The target is a bacterial ABM domain-containing protein: MDQICLVVPVQPGKSDDAREFMDELEKSRMADYAASEERIGITKEVWFLAGTPGGDTLVAYIESDDFGEALTRFSGSQNDFDLWFKQRLADSTGVDLNNPPEMTLPELLSSYSSELSVA

The starting binder is a nanobody, numbered sequentially along its chain: QVQLVESGGGLVQAGGSLTLSCVASGRLFGIIFMGWFRQAPGKEREFVAAITVAGGSTNYADSVKGRFTISRDDAKNTVYLQMNSLKPEETAVYYCAAVKISLFITDFDDLYYWGQGTQVTVSS

The predicted pose of the binder on its target:
């Protein structure tokens, strides 16, 4: 299992676009979102917006069986929801998940979950 | 690990034009957008324009829309700022920036790489 934090600075002036994107994801597109996550093997995904003096930054905590494989599947996907997600992320940050940059995954050293999560 | 070198600044009369250039070198993987900021004496650094690396989408501060144009030459890793109809209040040091994605938590300001700046002086 991979656990990672994706850190994506938001373009100046695009923070409201990012908030709207995440709100749509959770409220009006949750069924498509869940289906997409199941197709690519992501089991948990949490998005944050963090402010800094330099600008706002999106942070995503992601759990997956194999993040490299999940990213490969998502990158190659032509599913309408996946294309929408990739476009919305590109609109707010400039990230192109159709052509993701090569990145080295961090090594997981330790994790804790409450006993309810183990059940 | 990313170096940015600006050029093209100088003295210009009000209503004139300048083109700024920014050449990026080093470890360029993970850069998602580049742009220009400026800082006048005694003022905070402010956003001017940005362009995404993938797709080339542009974004401008309201104060420069219609007069400034940002563009990129991917083959040269160079970003340009065409500044037309310059006003005296646009006198500032102009900074190039490049911004990276990360797979781990870090000080978010460390994802911003800055050039040393180029002076633009607009005289009446």
């Amino acid at each position: 299992m991979d656990q990672i934090c994706l850190v994506v600075p938001v373009q100046p002036g695009k923070s409201d676009d990012a908030r709207e994107f995440m709100d749509e994801l959770e409220k009006s597109r949750m069924a498509d979102y869940a289906a997409s996550e199941e197709r690519i093997g992501i089991t948990k995904e949490v998005w944050f917006l963090a402010g800094t003096p330099g600008g706002d930054t999106l942070v995503a905590y992601i759990e997956s069986d194999d993040f490299g494989e999940a990213l490969t599947r998502f990158s190659g996907s032509q599913n309408d929801f996946d294309l929408w997600f990739k476009q919305r992320l590109a609109d707010s940050t400039g990230v192109d998940l159709n052509n993701p940059p090569e990145m080295t995954l961090p090594e997981l050293l330790s994790s804790y979950s409450s006993e309810l999560s183990v059940a | 690990q990313v170096q940015l070198v600006e050029s093209g600044g100088g003295l210009v009369q009000a209503g004139g034009s300048l083109t700024l250039s920014c050449v990026a070198s080093g470890r360029l993987f993970g850069i998602i957008f580049m742009g220009w900021f400026r800082q006048a004496p005694g003022k905070e650094r402010e956003f001017v324009a940005a362009i995404t690396v993938a797709g080339g989408s542009t974004n401008y501060a309201d104060s420069v829309k219609g007069r400034f144009t940002i563009s990129r030459d991917d083959a040269k890793n160079t970003v340009y700022l065409q500044m037309n109809s310059l006003k005296p209040e646009e006198t500032a040091v102009y900074y190039c920036a490049a911004v990276k994605i990360s797979l781990f938590i870090t000080d978010f300001d460390d994802l911003y790489y800055w050039g040393q700046g180029t002076q633009v002086t607009v005289s009446s």

All structures and effects here come from computational prediction, not measurement.

## Position 33

The predicted binding call for tyrosine in place of Phe33, in CDR1, is a loss. Phenylalanine lies against the target's Pro9, Val10, Gln11 and Pro12. Tyrosine hydrogen-bonds to the Val10 backbone but gives up Pro9, which may matter more. New CDR3 contacts do not compensate.

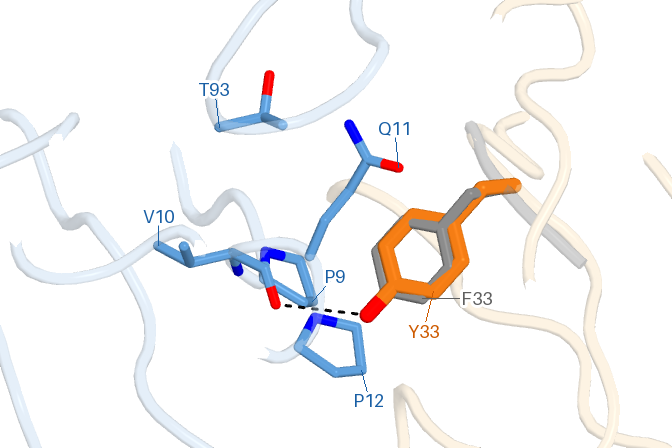
Tyrosine (orange) in place of Phe33 (gray), with target residues Pro9 to Pro12 and Thr93 (blue). Each close-up shows one of several predicted models, with close polar atoms joined by dashes; some don't hold up in repeat predictions, and the text doesn't count them.

## Positions 108 and 112

With asparagine in place of Phe108 and leucine in place of Tyr112, both in CDR3, predicted binding is far worse. The variant cannot be placed reliably. In the baseline, Phe108 covers the target's Val7, Ala50, Thr52, Thr57 and Val59, and Tyr112 hydrogen-bonds to its Gly54 backbone. Either loss could be responsible.

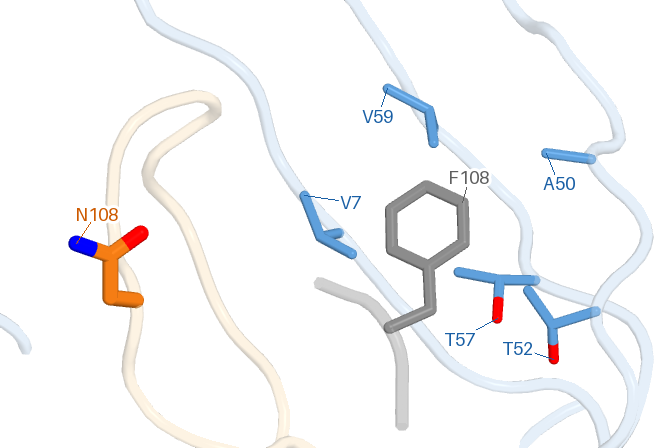
Asparagine in place of Phe108, laid onto the baseline pose, with target Val7, Ala50, Thr52, Thr57 and Val59.

## Position 100

Tyrosine in place of Lys100 modifies CDR3, and predicted affinity holds steady. Both side chains only graze the target's Pro9, so charge and shape probably matter little here. The baseline keeps lysine.

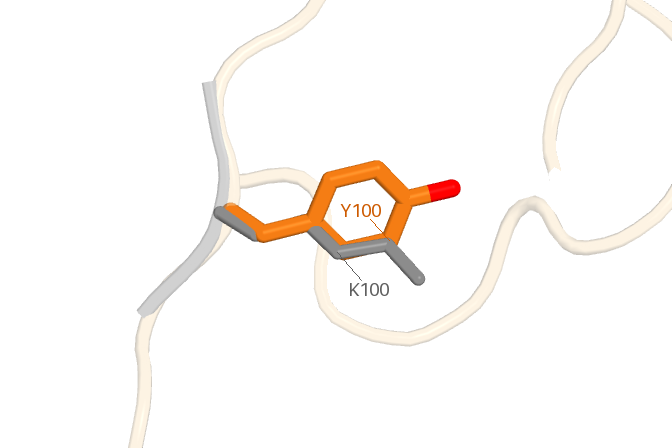
Tyrosine in place of Lys100, with no target residue near enough to draw.

## Position 109

For glycine in place of Asp109, in CDR3, predicted binding moves downward. Aspartate only brushes the target's Thr52, Pro53 and Gly54, and glycine makes no lasting contact. Such light contacts hardly explain the drop; glycine may make the loop too flexible.

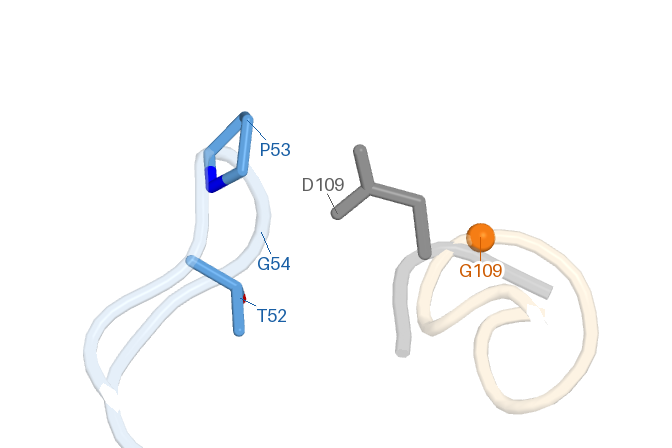
Glycine in place of Asp109, with target Thr52, Pro53 and Gly54.

## Position 112

All told, the variant with phenylalanine in place of Tyr112 is predicted to bind far more weakly. No dependable pose emerges. Only a hydroxyl is removed, which suggests that the hydrogen bond to the target's Gly54 backbone matters.

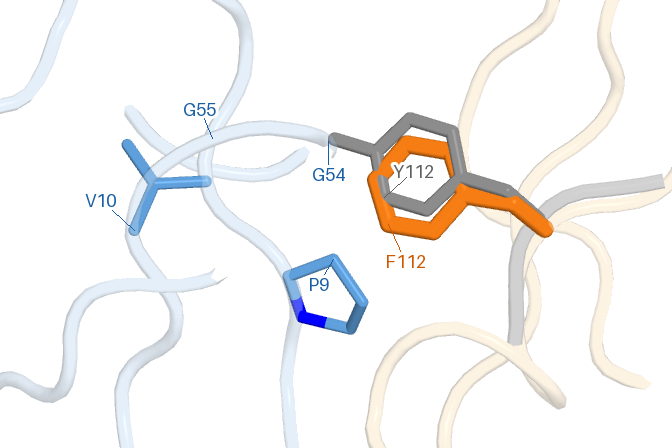
Phenylalanine in place of Tyr112, with target Pro9, Val10, Gly54 and Gly55.

## Positions 101 and 102

The predicted call for phenylalanine in place of Ile101 and threonine in place of Ser102, in CDR3, is essentially no change. The ring keeps isoleucine's contacts with the target's Leu6, Val8 and Val95 and adds Pro101 and Met103. Threonine preserves the backbone hydrogen bond to target Val7 and also rests against that residue. The extra contact brings no net benefit, and neither substitution is kept.

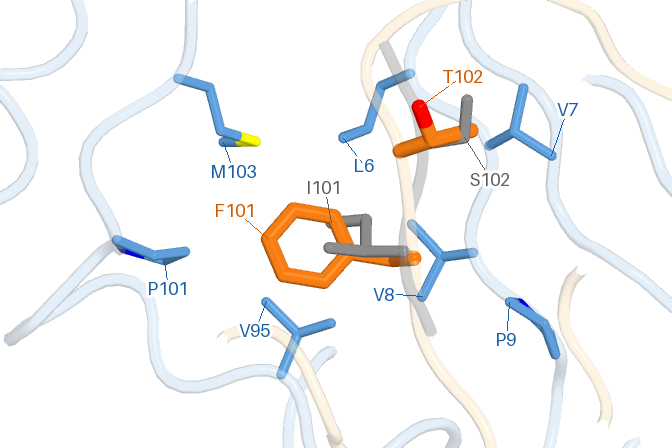
Phenylalanine and threonine in place of Ile101 and Ser102, with target Leu6 to Pro9, Val95, Pro101 and Met103.

## Positions 33 and 109

The variant with isoleucine in place of Phe33 and glutamate in place of Asp109 is expected to bind far worse. Its position on the target is uncertain. Isoleucine may fit the target's Pro9 to Pro12 less well than a flat ring, but the longer acid could also contribute.

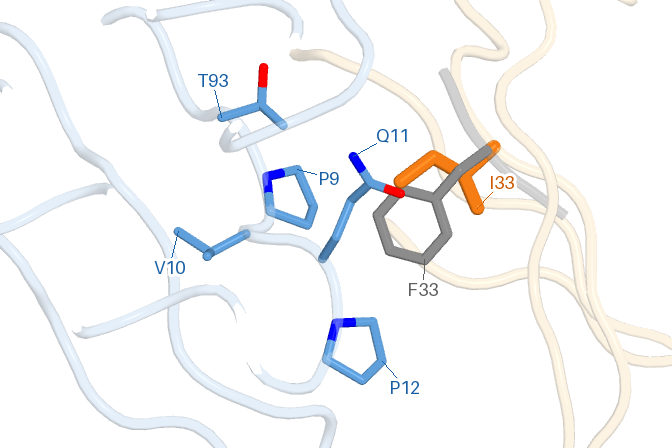
Isoleucine in place of Phe33, with target Pro9 to Pro12 and Thr93.

## Positions 108 and 111

With glycine in place of Phe108 and serine in place of Leu111, predicted affinity falls sharply. No credible complex results. Both original CDR3 side chains touch the target's Val7, and Leu111 also meets Pro9. The pair plausibly strips away too much hydrophobic surface, though their shares are unknown.

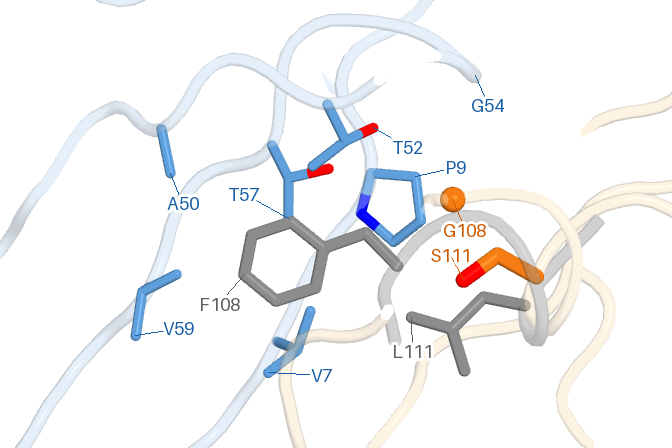
Glycine and serine in place of Phe108 and Leu111, with target Val7, Pro9, Ala50, Thr52, Thr57 and Val59.

## Position 102

For leucine in place of Ser102, predicted binding moves steeply downward. The model settles on no trustworthy arrangement. Serine bonds backbone to backbone with the target's Val7, and threonine preserved that bond, so leucine may be too bulky for such a close approach.

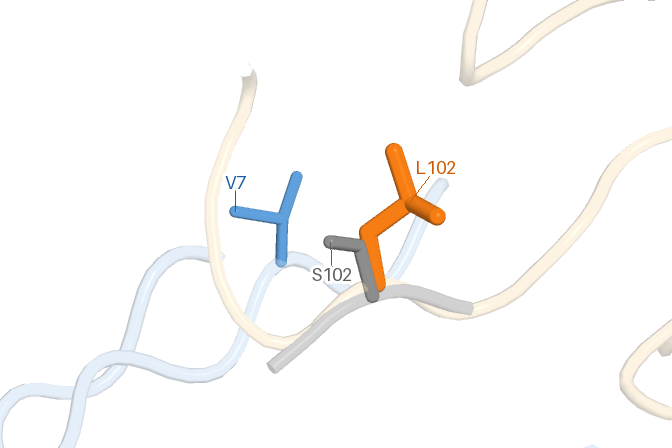
Leucine in place of Ser102, with target Val7.

## Serine at 112

Overall, the variant with serine in place of Tyr112 is predicted to bind more weakly. The hydrogen bond to target Gly54 goes, with no stable contact replacing it. Serine's hydroxyl presumably cannot reach that far. The contacts do not explain why phenylalanine fares worse still.

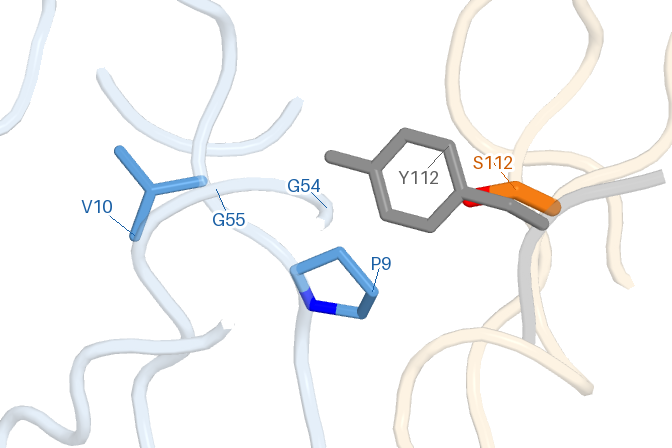
Serine in place of Tyr112, with target Pro9, Val10, Gly54 and Gly55.

## Position 104

The predicted binding call for histidine in place of Phe104, in CDR3, is a gain. Phenylalanine's backbone hydrogen bond to target Cys5 gives way to contact between histidine and target Pro106, while the binder's Leu103 picks up target Leu6. A smaller, more polar ring may let the loop seat better. This variant becomes the baseline.

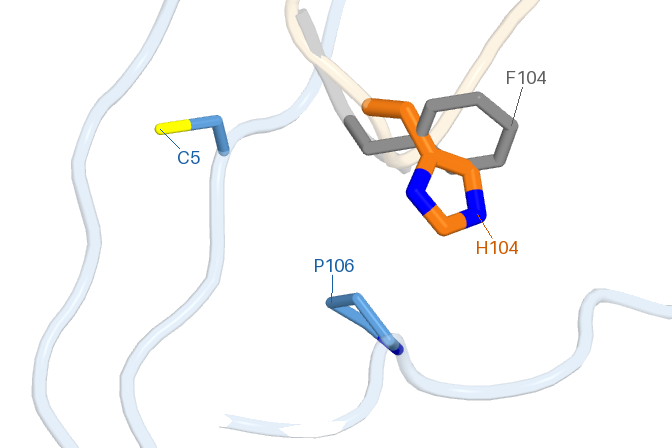
Histidine in place of Phe104, with target Cys5 and Pro106.

## Positions 32 and 102

With leucine in place of Ile32, in CDR1, and tyrosine in place of Ser102, the binder is expected to bind far worse. Its pose is unresolved. Ile32 normally meets the target's Thr93 and Val95. Crowding beside target Val7 would fit the earlier leucine result at 102, but neither substitution is isolated.

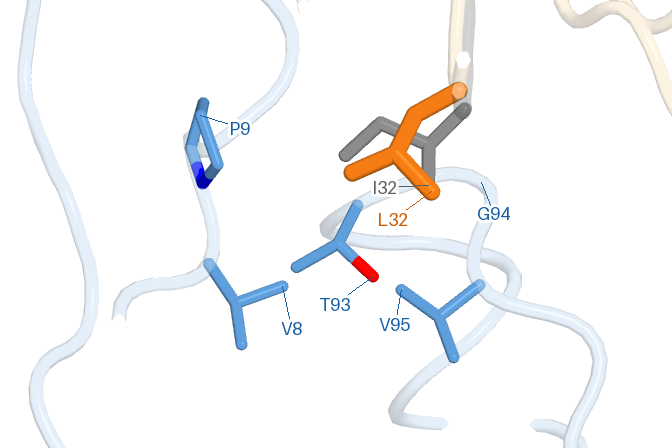
Leucine in place of Ile32, with target Val8, Pro9 and Thr93 to Val95.

## Positions 54 and 102

Leucine in place of both Ala54, in CDR2, and Ser102 sends predicted affinity sharply down. Again there is no reliable placement. Leucine at 102 was very damaging alone, so this says little about Ala54 and its contact with target Asp96.

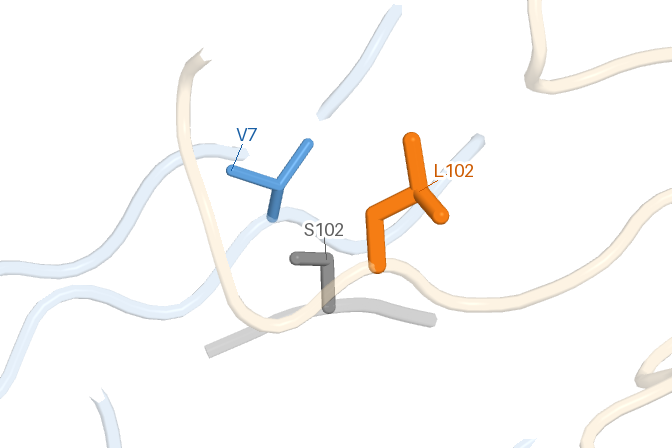
Leucine in place of Ser102, with target Val7.

## Position 32

For threonine in place of Ile32, predicted binding stays about level. Threonine keeps target Val95, adds Gly94, and trades packing against Thr93 for a hydrogen bond to its backbone. The exchange appears even, and the baseline retains isoleucine.

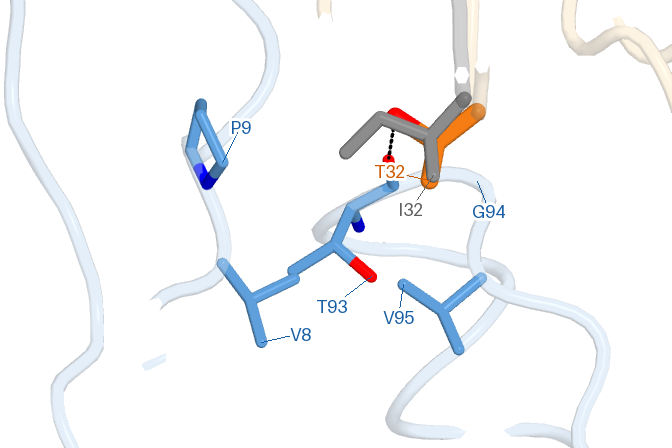
Threonine in place of Ile32, with target Val8, Pro9 and Thr93 to Val95.

## Positions 101 and 105

All told, the variant with methionine in place of Ile101 and leucine in place of Ile105, in CDR3, is predicted to bind more strongly. Methionine keeps the target's Leu6, Val8, Val95 and Pro101 but loses Met103, which isoleucine touches in the current baseline. Leucine keeps target Cys5, and the binder's Leu103 loses target Leu105. These contacts do not explain the gain, and neither substitution can take sole credit. Both are kept.

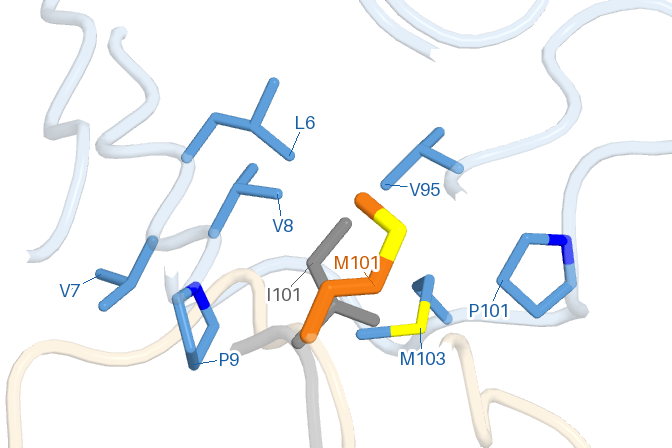
Methionine in place of Ile101, with target Leu6 to Pro9, Val95, Pro101 and Met103.

## What the predictions favor

The best design carries Met101, His104 and Leu105: QVQLVESGGGLVQAGGSLTLSCVASGRLFGIIFMGWFRQAPGKEREFVAAITVAGGSTNYADSVKGRFTISRDDAKNTVYLQMNSLKPEETAVYYCAAVKMSLHLTDFDDLYYWGQGTQVTVSS

Its predicted binding is far better than at the start, though the modelled interface is only moderately confident.

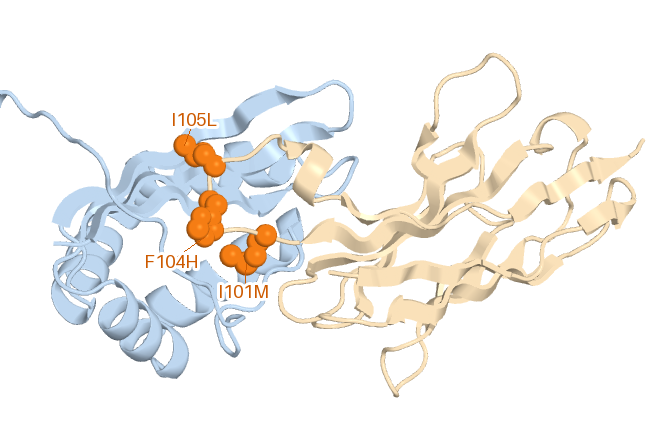
The final complex, with the target pale blue, the binder pale orange and the changed side chains as orange spheres.

The predictions favor a largely hydrophobic CDR3 along the target's strand from Cys5 to Pro9. Binder position 101 suits a nonpolar side chain against target Leu6, Val8 and Val95, with methionine favored alongside leucine at 105. Position 102 appears to need a small residue, serine or threonine, for backbone pairing with target Val7. Histidine is preferred at 104, where it meets target Pro106 and, in the final model, hydrogen-bonds to the target's Thr104 backbone.

Phe108 and Leu111 seem worth keeping over target Val7, although they were changed only in pairs. Position 33 favors phenylalanine against target Pro9 to Pro12. Position 112 favors tyrosine, though in the final model it rests against target Pro9 without the Gly54 hydrogen bond, leaving its role uncertain.

Binder positions 32 and 100 tolerate threonine and tyrosine, respectively. The predictions argue against bulk at 102, glycine at 109, replacing Phe33 or Tyr112, and assuming that extra contacts mean tighter binding.